# Side-chain swaps in a nanobody against a Pedobacter copper chaperone

The binder covers a patch of a Pedobacter copper chaperone made of two helices and their adjoining loops. The target sequence may represent a single domain of the protein.

Target: METLNLKISGMGSAHCVGVVKDIIVKQDGVAIENIALGQATVSYNPEKVKPETIIQEIEKMGYKVDQ

Starting nanobody: QVQLVESGGGLVQAGGSLRLSCAASGRTSSILAIGWFRQAQGKEREFVATIILRLGLTYYTNSVKGRFTISRDDATNTVYLQMNSLKPEDTAIYYCAALVRGEGLDYADPRSYAYWGQGTQVTVSS

This is the structural model for those sequences.
Amino acid sequence: METLNLKISGMGSAHCVGVVKDIIVKQDGVAIENIALGQATVSYNPEKVKPETIIQEIEKMGYKVDQ
Amino acid sequence: QVQLVESGGGLVQAGGSLRLSCAASGRTSSILAIGWFRQAQGKEREFVATIILRLGLTYYTNSVKGRFTISRDDATNTVYLQMNSLKPEDTAIYYCAALVRGEGLDYADPRSYAYWGQGTQVTVSS
Repeated sequence: METLNLKISGMGSAHCVGVVKDIIVKQDGVAIENIALGQATVSYNPEKVKPETIIQEIEKMGYKVDQ
Repeated sequence: QVQLVESGGGLVQAGGSLRLSCAASGRTSSILAIGWFRQAQGKEREFVATIILRLGLTYYTNSVKGRFTISRDDATNTVYLQMNSLKPEDTAIYYCAALVRGEGLDYADPRSYAYWGQGTQVTVSS
């Protein structure tokens, strides 16, 4: 498991934290270490998922991930 | 362009049920989420429920959890709100709304929704 730190813009309220959490945990091989407005820390299995895929799923829902 | 038409509103006694329908037409492939909002007389429009279409994720305001269920029928581009155990406090005009791509999305915020239906009245008598 590797760690990915995300800075996420477009999260205006606690509802958005829940949506981003649900997007992340639907992906196989990803777990949330921490999530709050504007940021998430996840652990992932690099044999199952790439960081780019995790980021793309968040951005498909209209949020932006800064790197 | 997206058009939304609500139906299924009416008068019902407390404890009763209604099912609202939201039929979407036009550029429906651009829709990320369909939400239901309601506005009681003298109040601001408030969030009720939303379904995120790509993932099937559903969210509800706390006062309707366990009583209302949002669902969809992809074959007819229709989203439903099943409202059970209705209370007089549920009396309002119910609107469906479509969220398309944009910035600063909040699925519970009416300002995130670009397209709106005309509304359907739900009245729950005691």

One target helix presents H15, C16, V19, D22 and K26, with loop residue S13 nearby. The other presents E57, K60 and M61 and leads into a loop at G62. The nanobody meets this surface with its CDR2 and CDR3 loops.

Each round tests one or more swaps in the binder against the incumbent, the best design so far. Residues are numbered sequentially along each chain, not by an antibody scheme. All structures and binding effects here come from computation, and none has been measured.

## 1. Y59F+L105I

The predicted effect of Y59F+L105I is strongly negative. In the starting design, CDR2 residue Y59 rests against target V19 and D22 and hydrogen-bonds to D22, while L105 in CDR3 lies over target G62. The variant has no reliable modelled placement. Phenylalanine lacks the hydroxyl for that hydrogen bond, a plausible cost, but the altered branching at 105 may also contribute.

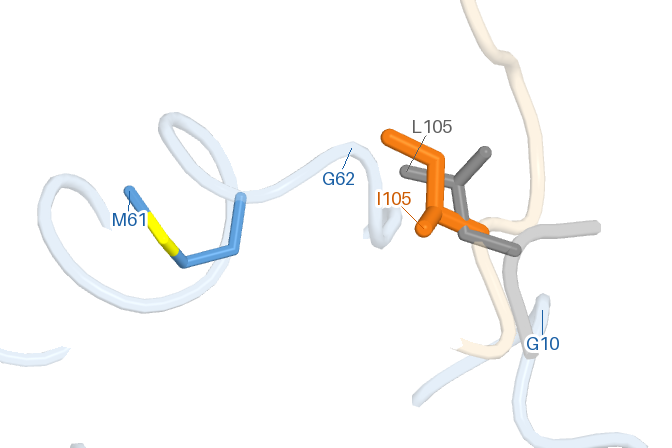
L105I near target G10, M61 and G62, with the old side chain in gray, the new one in orange and target residues in blue. Only one of the repeated predictions is pictured each time, with dashes for its possible hydrogen bonds; some don't hold up in repeat predictions, and the text doesn't count them.

## 2. L55S

L55S is predicted to weaken binding. This CDR2 leucine leans on target K26, whose long hydrocarbon stem can partner a nonpolar side chain. Serine is short and polar and probably gives up that contact, although the variant's position is too uncertain to show it.

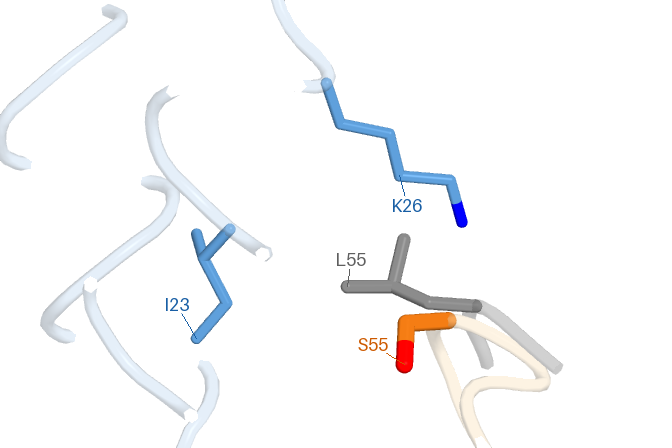
L55S beside target I23 and K26.

## 3. G102N+D109N

G102N+D109N has a positive predicted effect and becomes the incumbent. Both swaps are in CDR3. G102 only grazes target G62, whereas N102 brushes the stretch from target E59 to G62. Binder position 109 makes no lasting target contact before or after, though the swap removes a negative charge. These faint contacts do little to explain the gain, and neither swap can be credited alone.

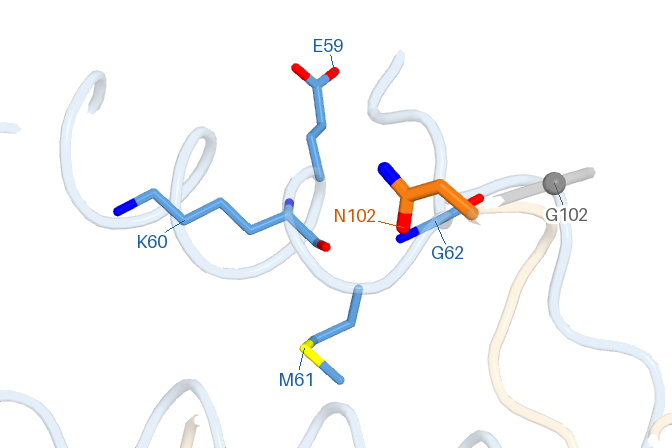
G102N alongside target E59, K60, M61 and G62.

## 4. L57S+D106N

For L57S+D106N, the predicted effect is negative. Binder L57 in CDR2 sits against target D22 and K26, and D106 in CDR3 hydrogen-bonds to target S13 while touching C16. The variant cannot be placed with confidence. Lost nonpolar bulk at 57, lost charge at 106, or both could be responsible.

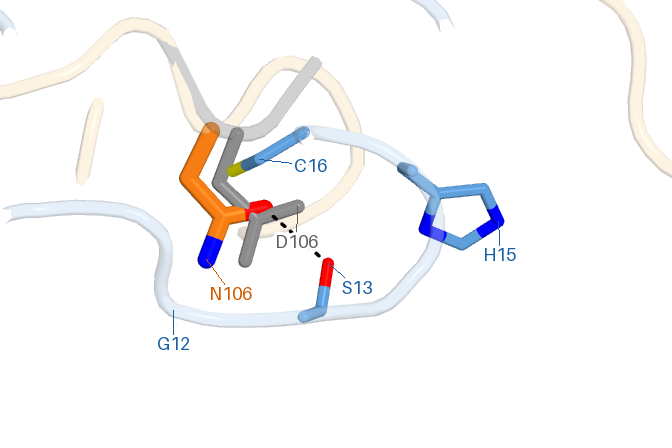
D106N with target G12, S13, H15 and C16.

## 5. I52K+Y107R

I52K+Y107R is predicted to weaken binding sharply. The incumbent's I52, in CDR2, contacts target V19 and M61, and its Y107, in CDR3, covers target H15 and V19. No dependable binding arrangement emerges for the variant. Positive charges probably suit this largely nonpolar area poorly, but the share of each swap is unknown.

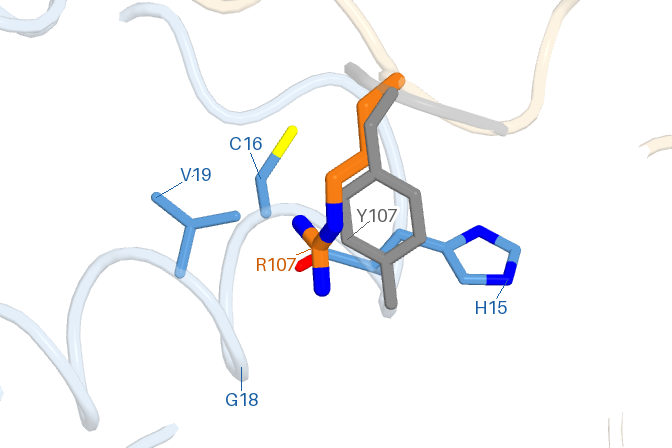
Y107R near target H15, C16, G18 and V19, with the variant laid onto the earlier design's pose.

## 6. Y59F+E103D

Y59F+E103D brings a large predicted loss. Binder Y59 again loses the hydroxyl that bonds to target D22, while E103, a CDR3 residue that only skims target G10 and G62, is shortened with its charge intact. The variant's placement is unresolved. Y59F is common to this round and round 1, which casts suspicion on it without isolating it.

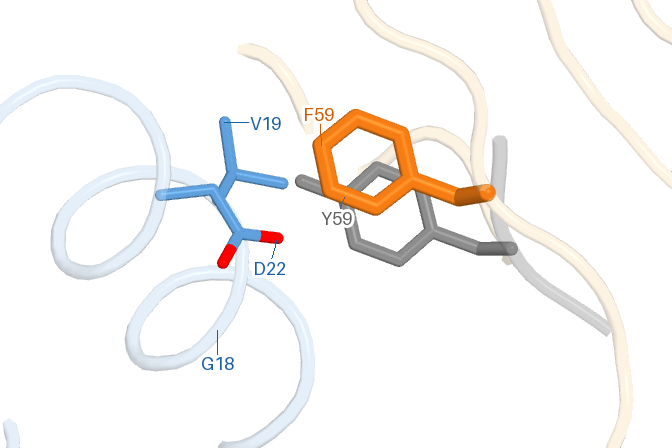
Y59F next to target G18, V19 and D22.

## 7. L55F+Y59H

The predicted effect of L55F+Y59H is strongly negative. A bulkier ring replaces the binder leucine against target K26, and a shorter, more polar ring replaces the tyrosine on target V19 and D22. Histidine may not reach D22 as tyrosine does, or phenylalanine may fit badly. Without a trustworthy model of the complex, these explanations cannot be separated.

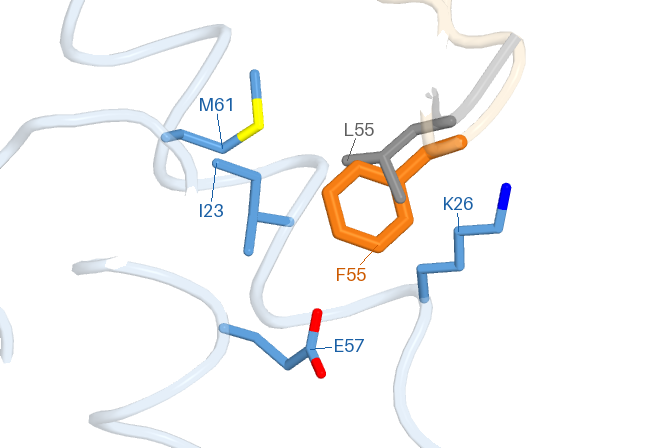
L55F among target I23, K26, E57 and M61.

## 8. L55S

L55S, now in the design carrying N102 and N109, is predicted to weaken binding greatly. Binder L55 still rests on target K26 in the incumbent, and the serine variant again finds no well-defined position. Losses in both backgrounds suggest that the leucine's nonpolar bulk matters.

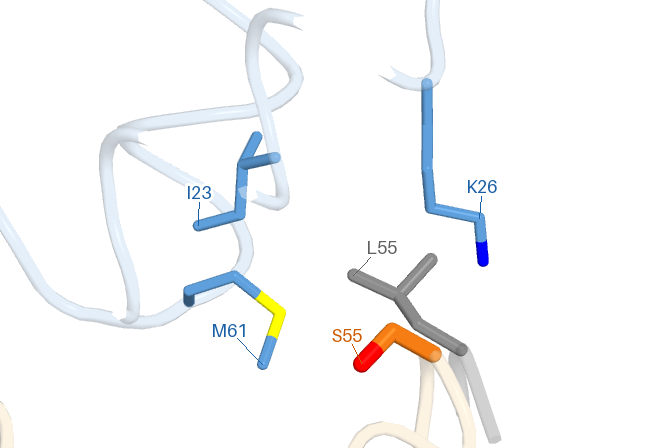
L55S with target I23, K26 and M61.

## 9. I52Y

I52Y is predicted to strengthen binding substantially and is carried forward. Tyrosine meets the same target residues as isoleucine, V19 and M61, but the surrounding contacts shift. Binder L55 gains contact with target I23 and M61, and D106 settles against target S13. Binder G104 loses its backbone hydrogen bond with target G62, and L105 loses both its contact with target V19 and its backbone hydrogen bond to target Y63.

The broader ring probably fills the nonpolar space between the helices better, seating CDR2 in a way that outweighs the CDR3 losses.

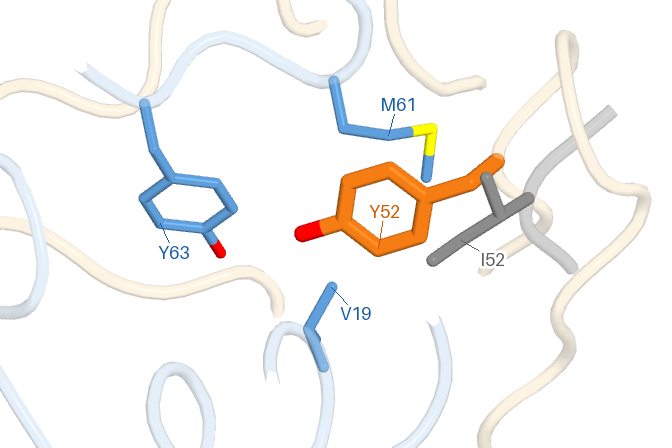
I52Y against target V19, M61 and Y63.

## 10. N102G

The reversion N102G leaves predicted binding about the same, and the incumbent keeps N102. In the current design this asparagine hydrogen-bonds to the backbone of target M61 and touches target Y63, whereas glycine makes only a glancing contact with target G62. The asparagine's contacts therefore seem dispensable here. That hints at a role for D109N in round 3, although Y52 has since changed the context.

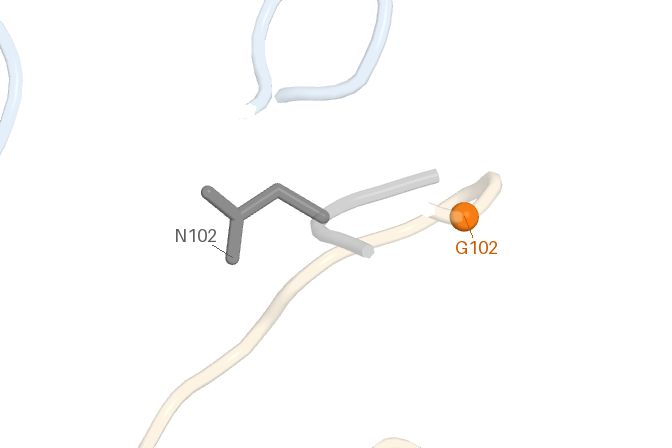
N102G, with the old binder laid onto the new pose and no target residue close enough to draw.

## 11. Y59R

Y59R has a strongly negative predicted effect. Tyrosine lies against target V19 and hydrogen-bonds to target D22. Arginine forms a salt bridge with D22 and a hydrogen bond to the backbone of target G18, but leaves V19. Pairing with the acid is evidently not enough. Together with the earlier rounds, this suggests that the site favors a ring and a well-placed hydroxyl in combination.

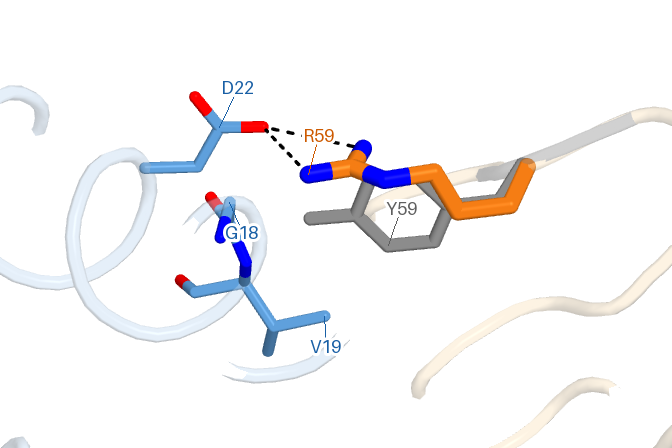
Y59R facing target G18, V19 and D22.

## 12. E103R

E103R is predicted to strengthen binding and enters the incumbent. Neither side chain holds a persistent contact with the target, so the effect appears indirect. Binder R101 gains a hydrogen bond to the backbone of target K60 and L105 gains contact with target G10, while D106 no longer nestles against target S13. The charge reversal may reposition CDR3 or improve longer-range electrostatics.

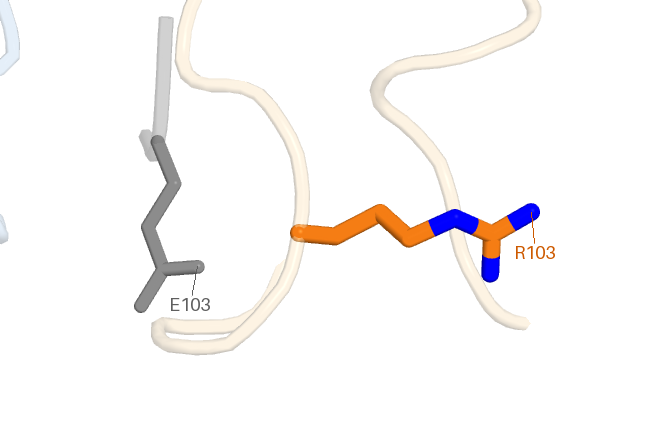
E103R, with the old binder laid onto the new pose and no target residue near enough to draw.

## 13. R101Q+D106T

A large drop in predicted binding follows R101Q+D106T. Binder R101 hydrogen-bonds to the backbone of target E59 and K60, while the shorter, neutral glutamine makes no stable contact. D106 hydrogen-bonds to target S13 and H15, and threonine retains only its interactions with H15.

Binder L105 also leaves target G10 and Y63, and Y59 loses its close fit against target D22. New hydrogen bonds from binder N102 to the backbone of target M61 and G62, and contact between binder L32 and G62, do not compensate. Both swaps remove a polar anchor, so either could drive the loss.

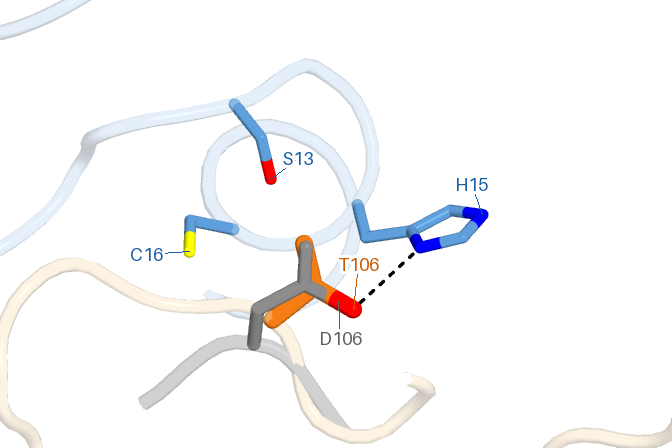
D106T near target S13, H15 and C16.

## 14. L57F

For L57F, the predicted effect is essentially neutral, and leucine stays. Phenylalanine keeps leucine's contacts with target D22 and K26 and extends to target I23 and M61, but binder L55 loses its contact with I23. The ring may largely take over surface that its neighbor already covered, adding little overall.

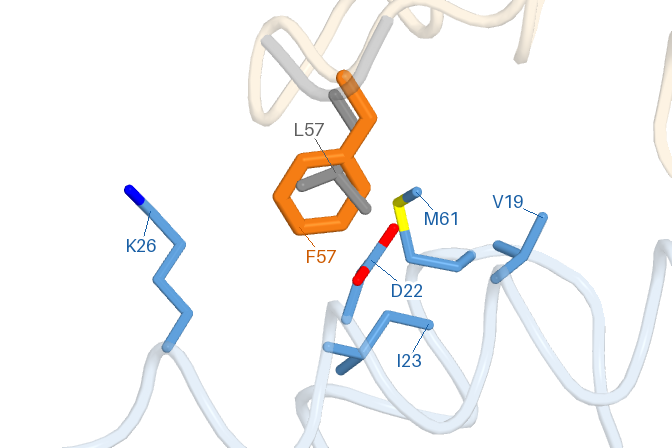
L57F amid target V19, D22, I23, K26 and M61.

## 15. A108Q

A108Q is predicted to weaken binding. This CDR3 alanine touches target H15, and glutamine keeps that contact while adding a hydrogen bond to the same residue. The contacts do not explain the loss. One possibility is that ordering a flexible polar side chain and stripping its water costs more than the bond returns.

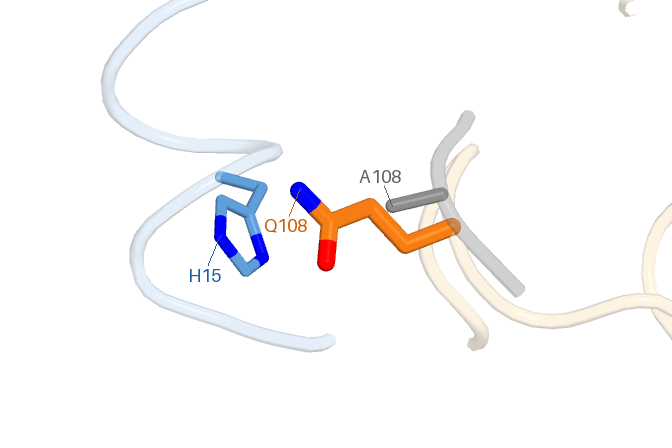
A108Q beside target H15.

## 16. Y52Q

The predicted effect of Y52Q is strongly negative. Glutamine replaces the binder ring resting on target V19 and M61 with a flexible polar chain, and the variant's position on the target becomes uncertain. This fits a preference for nonpolar bulk at 52, where isoleucine serves, tyrosine does better, and lysine appears only in a poorly performing pair.

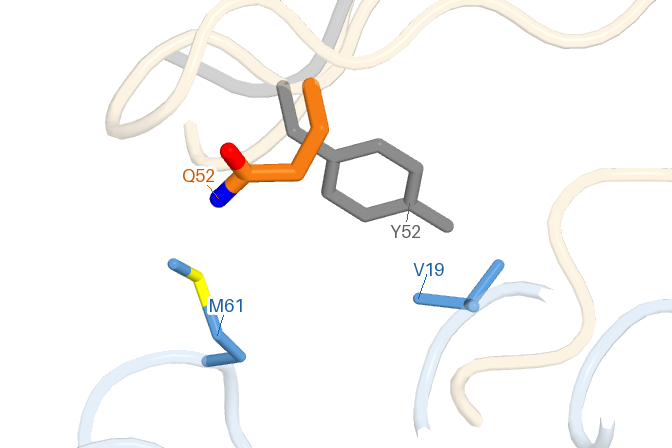
Y52Q with target V19 and M61.

## 17. D106Y

D106Y is predicted to weaken binding severely. Tyrosine still touches target H15 but makes neither of aspartate's hydrogen bonds to target S13 and H15. Binder A108 also loses contact with H15, and Y59 fits less closely against target D22. A compact carboxylate seems to suit this polar corner, consistent with the losses for the pairs containing asparagine or threonine at 106.

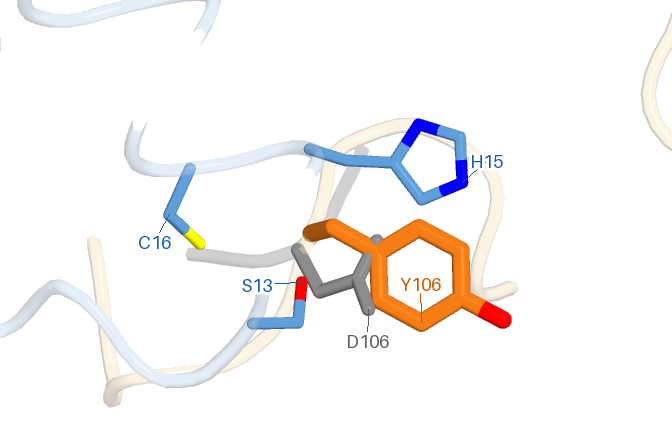
D106Y near target S13, H15 and C16.

## The resulting design

The best design overall is the incumbent from round 12, carrying I52Y+G102N+E103R+D109N. It is predicted to bind much more strongly than the starting nanobody, and its interface is modelled with confidence.

Final nanobody: QVQLVESGGGLVQAGGSLRLSCAASGRTSSILAIGWFRQAQGKEREFVATIYLRLGLTYYTNSVKGRFTISRDDATNTVYLQMNSLKPEDTAIYYCAALVRNRGLDYANPRSYAYWGQGTQVTVSS

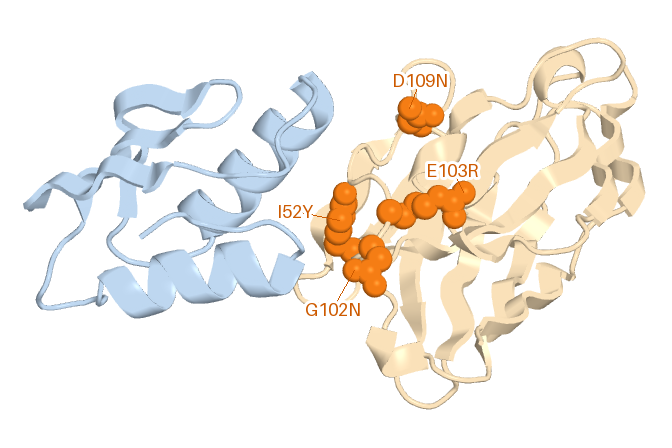
The whole final complex, with the target in pale blue, the binder in pale orange and side chains that differ from the start as orange spheres.

## What the predictions favor

The predictions favor nonpolar cover of target V19, I23 and M61. Binder Y52 supplies a large ring over V19 and M61, and L55 covers I23 and M61. Binder L32 and Y107 adjoin this core but are not tested individually. Binder 57, against target D22 and K26, accepts leucine or phenylalanine.

Specific polar contacts surround the core. The favored residues are tyrosine at binder 59, touching target V19 and bonding to D22, and aspartate at binder 106, bonding to target S13 and H15. Binder R101 reaches the backbone of target E59 and K60, and R54 forms a salt bridge with target E57, although neither contribution is isolated. Alanine is preferred to glutamine at binder 108. Without touching the target steadily, arginine outperforms glutamate at binder 103, while 102 tolerates glycine or asparagine.

The predictions argue against glutamine at binder 52, serine at 55, and the replacements tried for Y59 and D106. They also caution against trusting added contacts alone, since the new salt bridge at 59 and the new hydrogen bond at 108 both accompany weaker predicted binding.